The bacterial protease adapter ClpS poses a mixed chemical problem. The site considered here is mostly helical, with charged side chains scattered among small and hydrophobic ones, so an antibody must cover an uneven surface while compensating for the water it strips from polar groups. All structures and binding effects here are computational predictions, with no experimental measurements behind them.

The target is: MPKGKPRAKPEGDVEVVTEKGTRTEKPRLWRVILHNDDYTTMEFVIEVLTSVFNKTAAEATDLMWQVHRRGACVAGVYTHEVAETKIGRVEAMAREAEFPFLATMERDE

The starting antibody Fv is: VH: QVQLVESGGGVVQPGRSLRLSCAASGFTFSEYGMHWVRQAPGKGLEWVALIRGVFDRKYYSDSVKGRFTISRDNSKNTLYLQLKSLRPDDTAVYYCVGRTYDDNDLLIEHWGQGTLVTVSS VL: DIQMTQSPSSLSASIGDRVTITCRASRHIYRLLNWYQHKPGRAPKLLIYEASNLQAGVPSRFSGSGSGTDFTFTISSLQPEDFATYYCQQDLSNPSAFGGGTKVDIK

Predicted complex (target, then binder):
Amino acid sequence: MPKGKPRAKPEGDVEVVTEKGTRTEKPRLWRVILHNDDYTTMEFVIEVLTSVFNKTAAEATDLMWQVHRRGACVAGVYTHEVAETKIGRVEAMAREAEFPFLATMERDE
Amino acid sequence: QVQLVESGGGVVQPGRSLRLSCAASGFTFSEYGMHWVRQAPGKGLEWVALIRGVFDRKYYSDSVKGRFTISRDNSKNTLYLQLKSLRPDDTAVYYCVGRTYDDNDLLIEHWGQGTLVTVSS
Amino acid sequence: DIQMTQSPSSLSASIGDRVTITCRASRHIYRLLNWYQHKPGRAPKLLIYEASNLQAGVPSRFSGSGSGTDFTFTISSLQPEDFATYYCQQDLSNPSAFGGGTKVDIK
């Protein structure tokens, strides 16, 4: 999506960790961030958000506009291993589509 | 309830063409990616093709690339696979496959019953 | 392309036995490994996605573990209805690939 914007801040929305949390202690969580660039299409960003992050089309469209307007969005919050897997999947999709689309992770503190 | 129903299989000669259809119901068809998977007699499962959800990006296995075309018609909730230049080793049961998520964000993968394609002279 | 090596190709076990099947990917696939059950005359059924997550409605005797290149599928206590062929599948990149399958025969 051409046009850089300041990094978007998530609105306190946290993706539920898909692994069953039956322990008495919460694991440390990591947010996955999708970054804007000048080459990745809006359609591809929506495809990533729906297929990797399980967003509805409406949610994915809203988050895609955040990436376009604000430079980034939080796609979800996960345990470290799950976040790494999500990033791996985004990287594979971007490589196949020949887009420089970047996903990163940081602690959700 | 989600249903996927394949049709269009049959017996055809090598070099001929066939179009498979998969009628989908019970979910928002246009939002989800769809796959074709096949199984030749006495063999394992082979992934064939994918068409992604909101936008129709398409992917093929090397064994079918250039000969098969995956497509969808969202107005009819129907997935298609056009099989061209058929070979005897394309003989298989062909399944259409879709994935949805339940209210707890848990994956549910749906398979049709399959349709048999037999390529023989 | 990513190749999947599944073992064993077949096994026989008694009702109540613990059954273990392994799958190795030719490249690092994170946790993007699915397990399927296929019975003759029926469509394949996804049991486990992303290495360890059970599909809705799948009995808890089925489990999966692993990440990277080495993955394990376990049936904790084999039941009569578990007679089937089981497949792993890499779900990282297209083209996707299935393992060669493991036929489980119940004695």
């Amino acid at each position: 999506m051409p046009k850089g914007k300041p990094r978007a801040k998530p609105e306190g929305d946290v993706e539920v960790v898909t692994e069953k949390g039956t322990r008495t202690e919460k694991p440390r969580l990591w947010r996955v961030i999708l970054h804007n660039d000048d080459y990745t299409t809006m359609e591809f960003v929506i495809e990533v958000l729906t297929s990797v992050f399980n967003k509805t089309a409406a949610e994915a469209t809203d988050l895609m506009w955040q990436v376009h307007r604000r430079g980034a969005c939080v796609a979800g919050v996960y345990t470290h291993e799950v976040a790494e897997t999500k990033i791996g999947r985004v990287e594979a999709m971007a490589r196949e589509a020949e887009f420089p689309f970047l996903a990163t992770m940081e602690r959700d503190e | 309830q989600v249903q996927l129903v394949e049709s269009g299989g049959g017996v055809v000669q090598p070099g001929r063409s066939l179009r498979l259809s998969c009628a989908a119901s019970g979910f928002t068809f246009s939002e989800y990616g769809m796959h074709w998977v096949r199984q030749a007699p006495g063999k394992g499962l082979e992934w064939v093709a994918l068409i992604r959800g909101v936008f129709d990006r398409k992917y093929y296995s090397d064994s079918v690339k250039g000969r098969f075309t995956i497509s969808r018609d969202n107005s009819k909730n129907t997935l298609y696979l056009q099989l061209k230049s058929l070979r005897p080793d394309d003989t298989a049961v062909y399944y259409c496959v879709g994935r949805t998520y339940d209210d707890n964000d848990l994956l549910i993968e749906h398979w049709g019953q399959g349709t048999l394609v037999t390529v023989s002279s | 392309d990513i190749q999947m090596t599944q073992s064993p190709s077949s096994l026989s076990a008694s009702i109540g036995d613990r059954v273990t099947i392994t799958c190795r990917a030719s490249r690092h696939i994170y946790r993007l490994l699915n397990w399927y059950q296929h019975k003759p005359g029926r469509a394949p059924k996804l049991l486990i996605y992303e290495a360890s997550n059970l599909q809705a409605g799948v009995p808890s005797r089925f489990s999966g573990s692993g990440s990277g290149t080495d993955f394990t599928f376990t049936i904790s206590s084999l039941q009569p209805e578990d007679f089937a062929t089981y497949y792993c599948q890499q779900d990282l990149s297209n083209p996707s690939a299935f393992g060669g399958g493991t036929k489980v025969d119940i004695k």

H: and L: mark the antibody's heavy and light chains, and unprefixed residues belong to ClpS. Numbering is sequential along each chain. Each mutant is built on and compared with the baseline, the best design so far.

## A smaller ring and a shifted branch

What do H:Tyr101His/L:Leu32Ile do, where the CDR-H3 tyrosine hydrogen-bonds to Asn54 and the CDR-L1 leucine rests against Thr85 and Arg89?

The pair is computed to be favorable and becomes the baseline. Both new residues keep the same neighbors, although histidine lacks the hydrogen bond. The antibody shifts, and the contacts don't explain the gain.

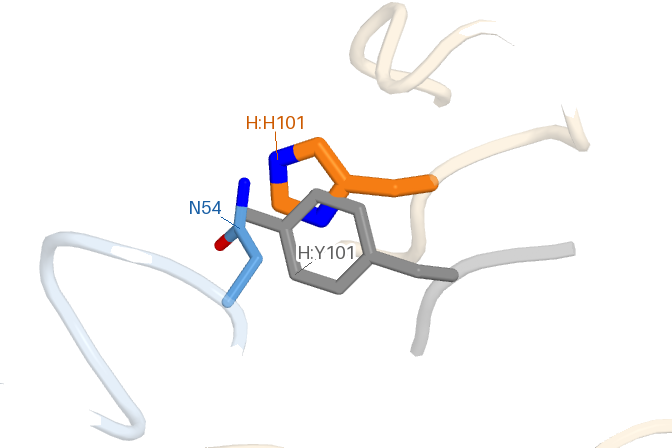
H:Tyr101His beside Asn54, with the old side chain gray, the new one orange and target residues blue. The close-ups each come from a single predicted structure, whose polar contacts are dashed; the text goes by what most predictions agree on, which may be fewer bonds.

## Reshaping CDR-H2

H:Val54 now touches Thr50, while H:Phe55 covers Glu43 and Ile46. How does H:Val54Phe/H:Phe55Pro fare?

Predicted affinity is much higher, and both substitutions are kept. In a shifted pose, H:Phe54 meets Ile46 and Ala57 and makes a backbone hydrogen bond with Thr50, while H:Pro55 contacts Glu43, Ile46 and Glu47. H:Arg52 also reaches Ser51, and H:Tyr59 hydrogen-bonds to Glu47. The relocated aromatic ring may cover hydrophobic surface better while proline steadies the loop.

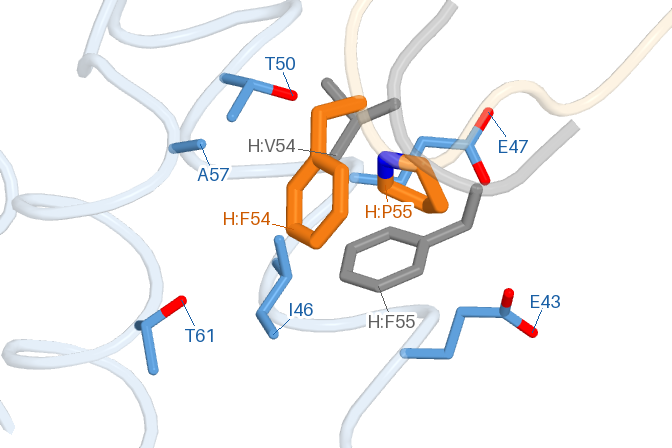
H:Val54Phe/H:Phe55Pro near Glu43, Ile46, Glu47, Thr50 and Ala57.

## Redistributing light-chain bulk

L:Tyr30 lies against Gly88 and hydrogen-bonds to Glu91, and L:Leu92 in CDR-L3 touches Ala92. What follows from L:Tyr30Ser/L:Leu92Phe?

This mutant is predicted to be very damaging, so the baseline stands. The antibody sits differently, with neither new residue in lasting contact. Losing tyrosine's broad surface may be responsible, but the substitutions aren't separated.

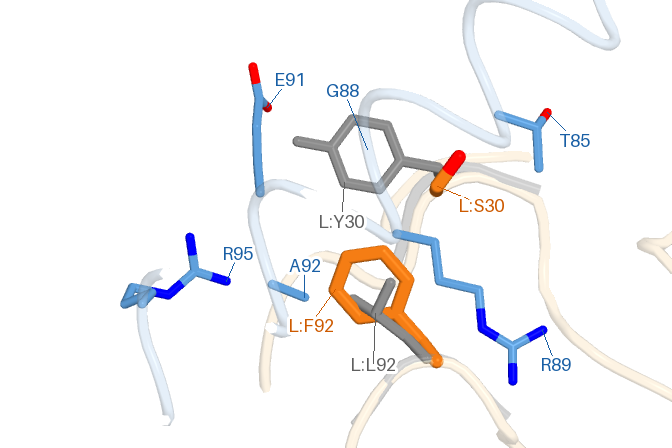
L:Tyr30Ser/L:Leu92Phe near Gly88, Glu91 and Ala92.

## Rings in place of charges

H:Arg52 forms a salt bridge with Glu47 and touches Ser51, while H:Asp105 in CDR-H3 hydrogen-bonds to Asn54. What about H:Arg52His/H:Asp105Tyr?

The pair is expected to reduce affinity sharply and is dropped. No reliable bound arrangement emerges. Histidine, shorter and usually neutral, is plausibly a poor replacement for arginine opposite a glutamate, though the bulky tyrosine could also contribute.

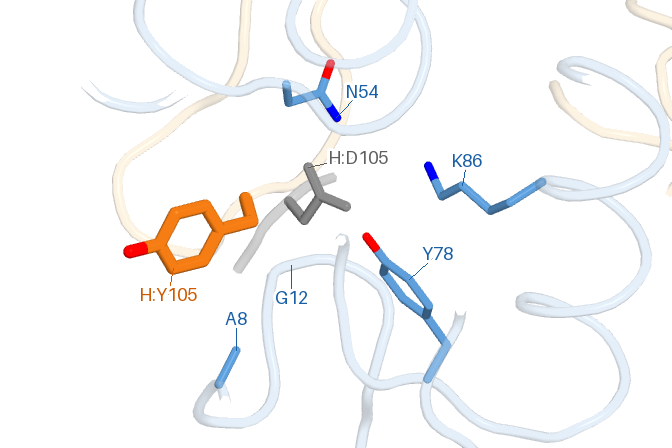
H:Asp105Tyr with Asn54, Tyr78 and Lys86.

## Same charges, different shapes

L:Arg31 pairs with Glu81, and L:Glu50 in CDR-L2 with Arg89. What is the effect of the conservative L:Arg31Lys/L:Glu50Asp?

Predicted affinity is lower, and neither substitution is kept. The salt bridges survive, so the contacts offer no clear explanation.

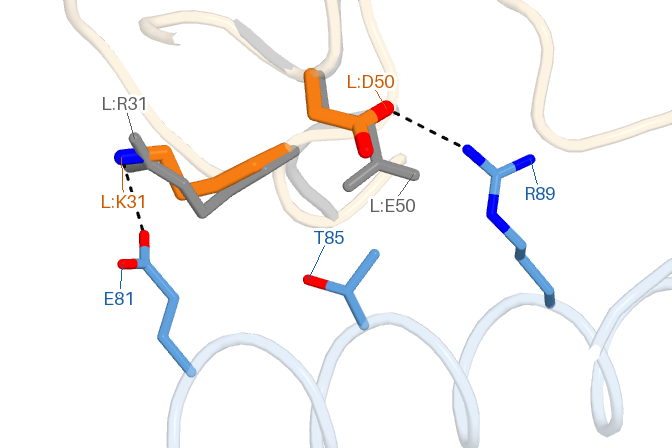
L:Arg31Lys/L:Glu50Asp with Glu81, Thr85 and Arg89.

## Beside the glutamates

H:Arg57 in CDR-H2 leans on Glu47, and L:Asn94 in CDR-L3 grazes Glu96. Does H:Arg57Gln/L:Asn94Leu help or hurt?

It is expected to hurt considerably and is discarded. L:Leu94 gains packing and a backbone hydrogen bond with Glu96, but H:Gln57 only brushes Phe44 and Ala97. As the antibody moves, H:Phe54 trades Thr50 and Ala57 for Glu43. Removing a positive charge near Glu47 may unsettle the loop.

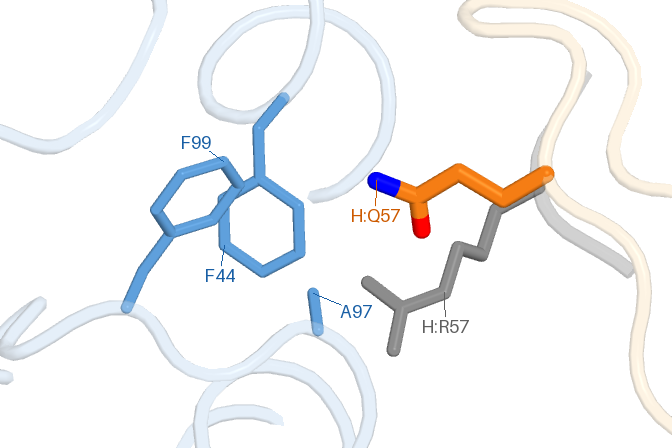
H:Arg57Gln near Phe44, Ala97 and Phe99, with the old binder laid onto the new pose.

## Across the loops

L:Arg31 pairs with Glu81, L:Ile32 touches Thr85 and Arg89, L:Leu92 meets Ala92, and H:Thr100 has no lasting contact. What comes of H:Thr100Ser/L:Arg31Ile/L:Ile32Leu/L:Leu92Phe?

The combination is expected to enhance affinity and becomes the baseline. L:Ile31 rests on Glu81 and Thr85, L:Phe92 spans Gly88, Arg89 and Ala92, and the restored L:Leu32 keeps that position's partners. H:Ser100 stays out of contact. The pose adjusts, taking L:Tyr30 away from Glu91 and onto Glu84 and Thr85.

Broader packing, plus the separation of L:Arg27 from the like-charged Arg95, may outweigh the lost salt bridges to Glu81 and Arg89. L:Phe92 evidently can fit, which casts suspicion on its earlier companion, L:Ser30.

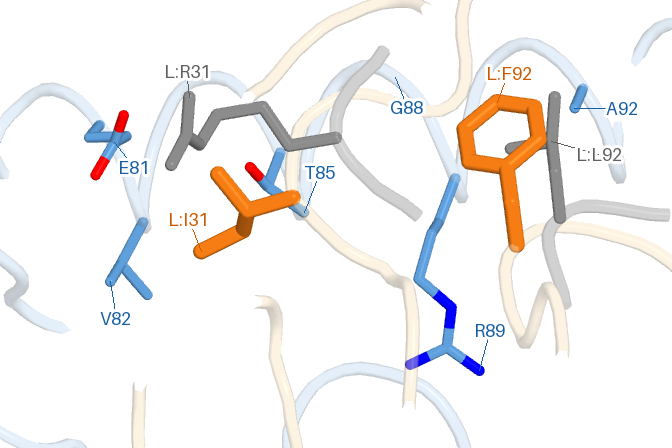
L:Arg31Ile/L:Leu92Phe along Glu81, Thr85, Gly88, Arg89 and Ala92.

## Adding polar groups

L:Ile31 sits on Glu81 and Thr85, while H:Leu106 in CDR-H3 has no regular partner on ClpS. How does H:Leu106Arg/L:Ile31Gln compare?

It is computed to be unfavorable and is set aside. The pose shifts, with L:Gln31 keeping those neighbors and adding a hydrogen bond to Thr85. That bond may not repay the cost of dehydrating an amide, or H:Arg106, still out of contact, may act indirectly.

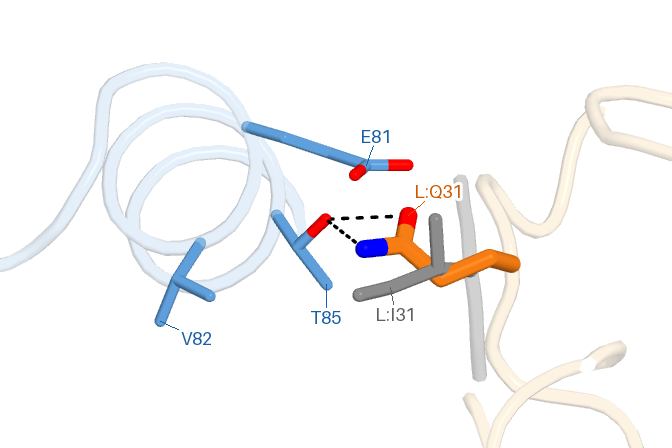
L:Ile31Gln beside Glu81, Val82 and Thr85.

## An alanine and an amide

What happens with H:Tyr59Ala/L:Leu32Asn, given that the tyrosine hydrogen-bonds to Glu47 and the leucine contacts Thr85 and Arg89?

Predicted affinity is far lower, leaving the baseline unchanged. The antibody cannot be placed with confidence. Alanine cannot supply tyrosine's hydroxyl, and asparagine replaces a nonpolar surface with a polar one; either could matter.

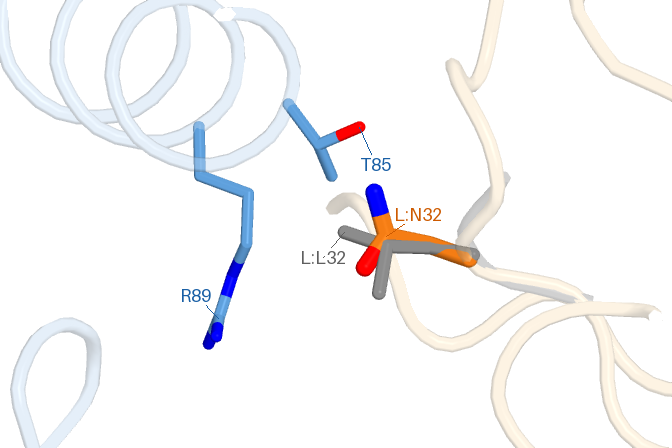
L:Leu32Asn near Thr85 and Arg89, with the mutant laid onto the earlier design's pose.

## Larger heavy-chain residues

H:Pro55 nestles among Glu43, Ile46 and Glu47, whereas H:Asn104 makes no persistent contact. Is H:Pro55Arg/H:Asn104His an advantage?

The mutant is predicted to be highly damaging and is not kept. H:Arg55 merely skims Glu43, H:His104 remains unengaged, and in the shifted pose H:Phe54 loses its bond with Thr50. Compact shape seems to count for more at H:55 than complementary charge.

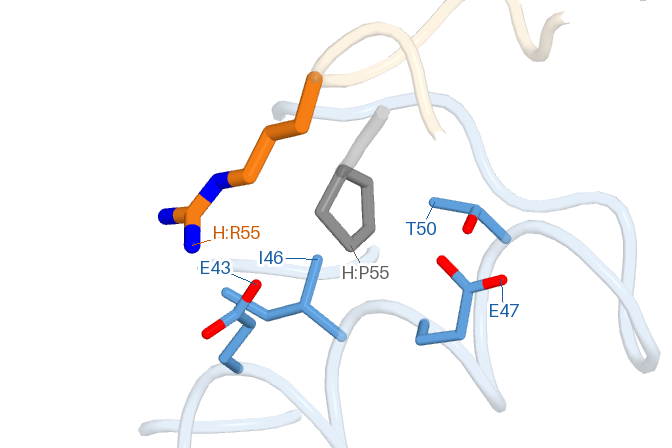
H:Pro55Arg with Glu43, Ile46, Glu47 and Thr50.

## Rearranging acids

H:Phe54 and H:Pro55 cover the patch around Ile46, H:Asp105 bonds to Asn54, and L:Asp91 just reaches Arg89. Where does H:Phe54Asp/H:Pro55Ile/H:Asp105Glu/L:Asp91Ser lead?

The set is computed to be strongly unfavorable, and the baseline holds. H:Glu105 keeps Asn54 and adds Tyr78 and a salt bridge to Lys86, while L:Ser91 remains marginal. But the antibody shifts, leaving H:Asp54 bonded to Thr50 and H:Ile55 against Glu47. Uncovering Ile46 and Ala57 probably costs more than the new polar contacts return.

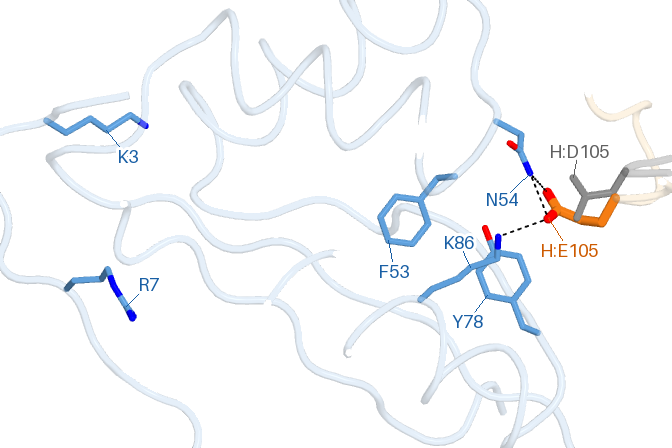
H:Asp105Glu with Asn54, Tyr78 and Lys86.

## Light-chain leucines

L:Leu32 touches Thr85 and Arg89, and L:Leu54 in CDR-L2 has no stable contact. What does L:Leu32Val/L:Leu54Tyr do?

It is predicted to be tolerated, with about the same affinity, so the baseline stays. In an adjusted pose, valine retains only Arg89 and tyrosine finds no partner. L:32 appears to accept several aliphatic shapes.

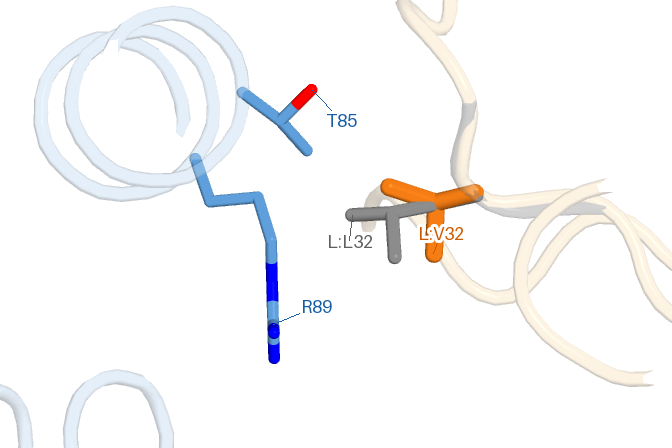
L:Leu32Val near Thr85 and Arg89, with the old binder laid onto the new pose.

## A ring and a hydroxyl

H:Phe54 covers Ile46 and Ala57, and L:Tyr30 lies along Glu84, Thr85 and Gly88. How about H:Phe54Leu/L:Tyr30Phe?

The pair is expected to reduce affinity and is left behind. Both replacements keep the same partners, though H:Arg52 loses its packing against Glu47. Leucine may fill the space less fully, or the tyrosine hydroxyl may matter; the contacts don't settle which.

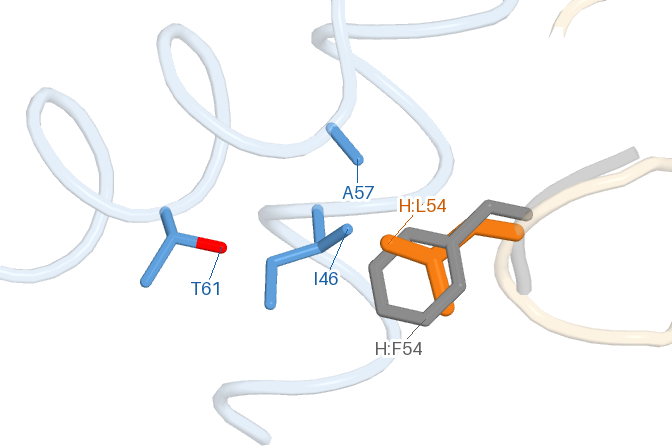
H:Phe54Leu beside Ile46, Ala57 and Thr61.

## Shifting polarity

L:Glu50 now lacks a steady partner, while L:Phe92 covers Gly88, Arg89 and Ala92. What results from L:Glu50Ile/L:Phe92Tyr?

Predicted affinity is much lower, and the mutant is dropped. The pose shifts, L:Tyr92 loses Arg89, and L:Ile50 stays out of contact. The added hydroxyl may fit poorly, or the glutamate may have attracted Arg89 from a distance.

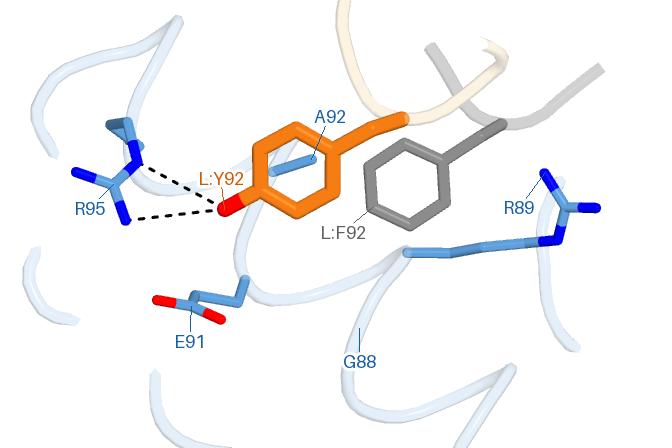
L:Phe92Tyr with Gly88, Arg89 and Ala92.

## Tyrosine in, tyrosine out

H:Arg57 forms a salt bridge with Glu47, and L:Tyr30 contacts Glu84, Thr85 and Gly88. What is the verdict on H:Arg57Tyr/L:Tyr30Ser?

It is expected to hurt greatly and is not adopted. H:Tyr57 contacts Glu43, Phe44 and Glu47 and hydrogen-bonds to the Phe44 backbone, but the salt bridge is gone. L:Ser30 only hydrogen-bonds to Thr85, and L:Ile31 loses Glu81. Earlier mutants replacing either residue also fare badly, suggesting that the charge and the ring matter, though neither is changed alone.

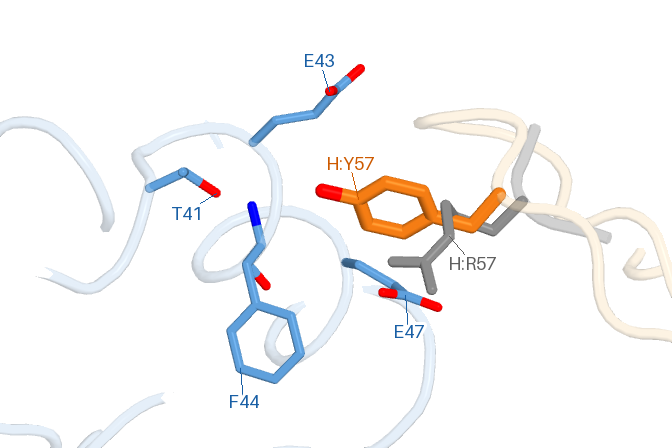
H:Arg57Tyr with Glu43, Phe44 and Glu47.

## What ClpS asks of a binder

The best design carries H:Val54Phe/H:Phe55Pro/H:Thr100Ser/H:Tyr101His/L:Arg31Ile/L:Leu92Phe, and its predicted affinity is far higher than that of the starting antibody.

Its sequence is: VH: QVQLVESGGGVVQPGRSLRLSCAASGFTFSEYGMHWVRQAPGKGLEWVALIRGFPDRKYYSDSVKGRFTISRDNSKNTLYLQLKSLRPDDTAVYYCVGRSHDDNDLLIEHWGQGTLVTVSS VL: DIQMTQSPSSLSASIGDRVTITCRASRHIYILLNWYQHKPGRAPKLLIYEASNLQAGVPSRFSGSGSGTDFTFTISSLQPEDFATYYCQQDFSNPSAFGGGTKVDIK

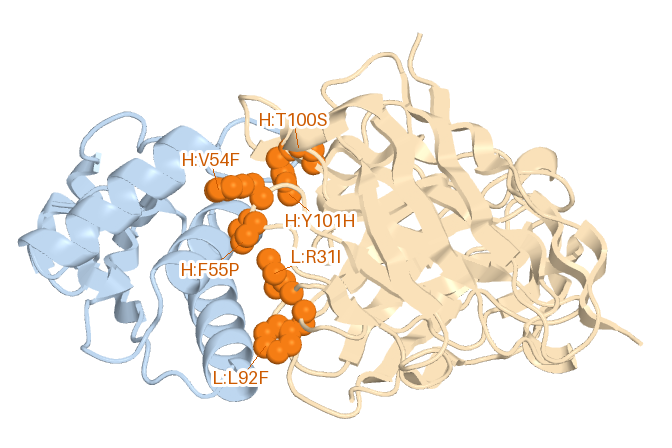
The final complex, with ClpS pale blue, the binder pale orange and side chains that differ from the start as orange spheres.

Because substitutions come in groups, preferences at single positions are inferences. On the heavy chain, the predictions favor an aromatic H:Phe54 over Ile46 and Ala57, with a compact H:Pro55 beside it. They favor surrounding Glu47 with the positive H:Arg52 and H:Arg57 and the hydrogen-bonding H:Tyr59, while the polar H:His101 and H:Asp105 both bond to Asn54 in the final model.

On the light chain, they favor packing along the helix from Glu81 to Ala92. Aromatic L:Tyr30 and L:Phe92 lie near Gly88, where the absence of a side chain leaves room, and aliphatic residues at L:31 and L:32 sit beside Thr85.

The predictions argue against removing the CDR-H2 arginines, putting charges over Ile46, shrinking L:Tyr30 to serine, or making L:31, L:32 or L:92 more polar. Extra hydrogen bonds and salt bridges are not expected to help when they come at the expense of this packing.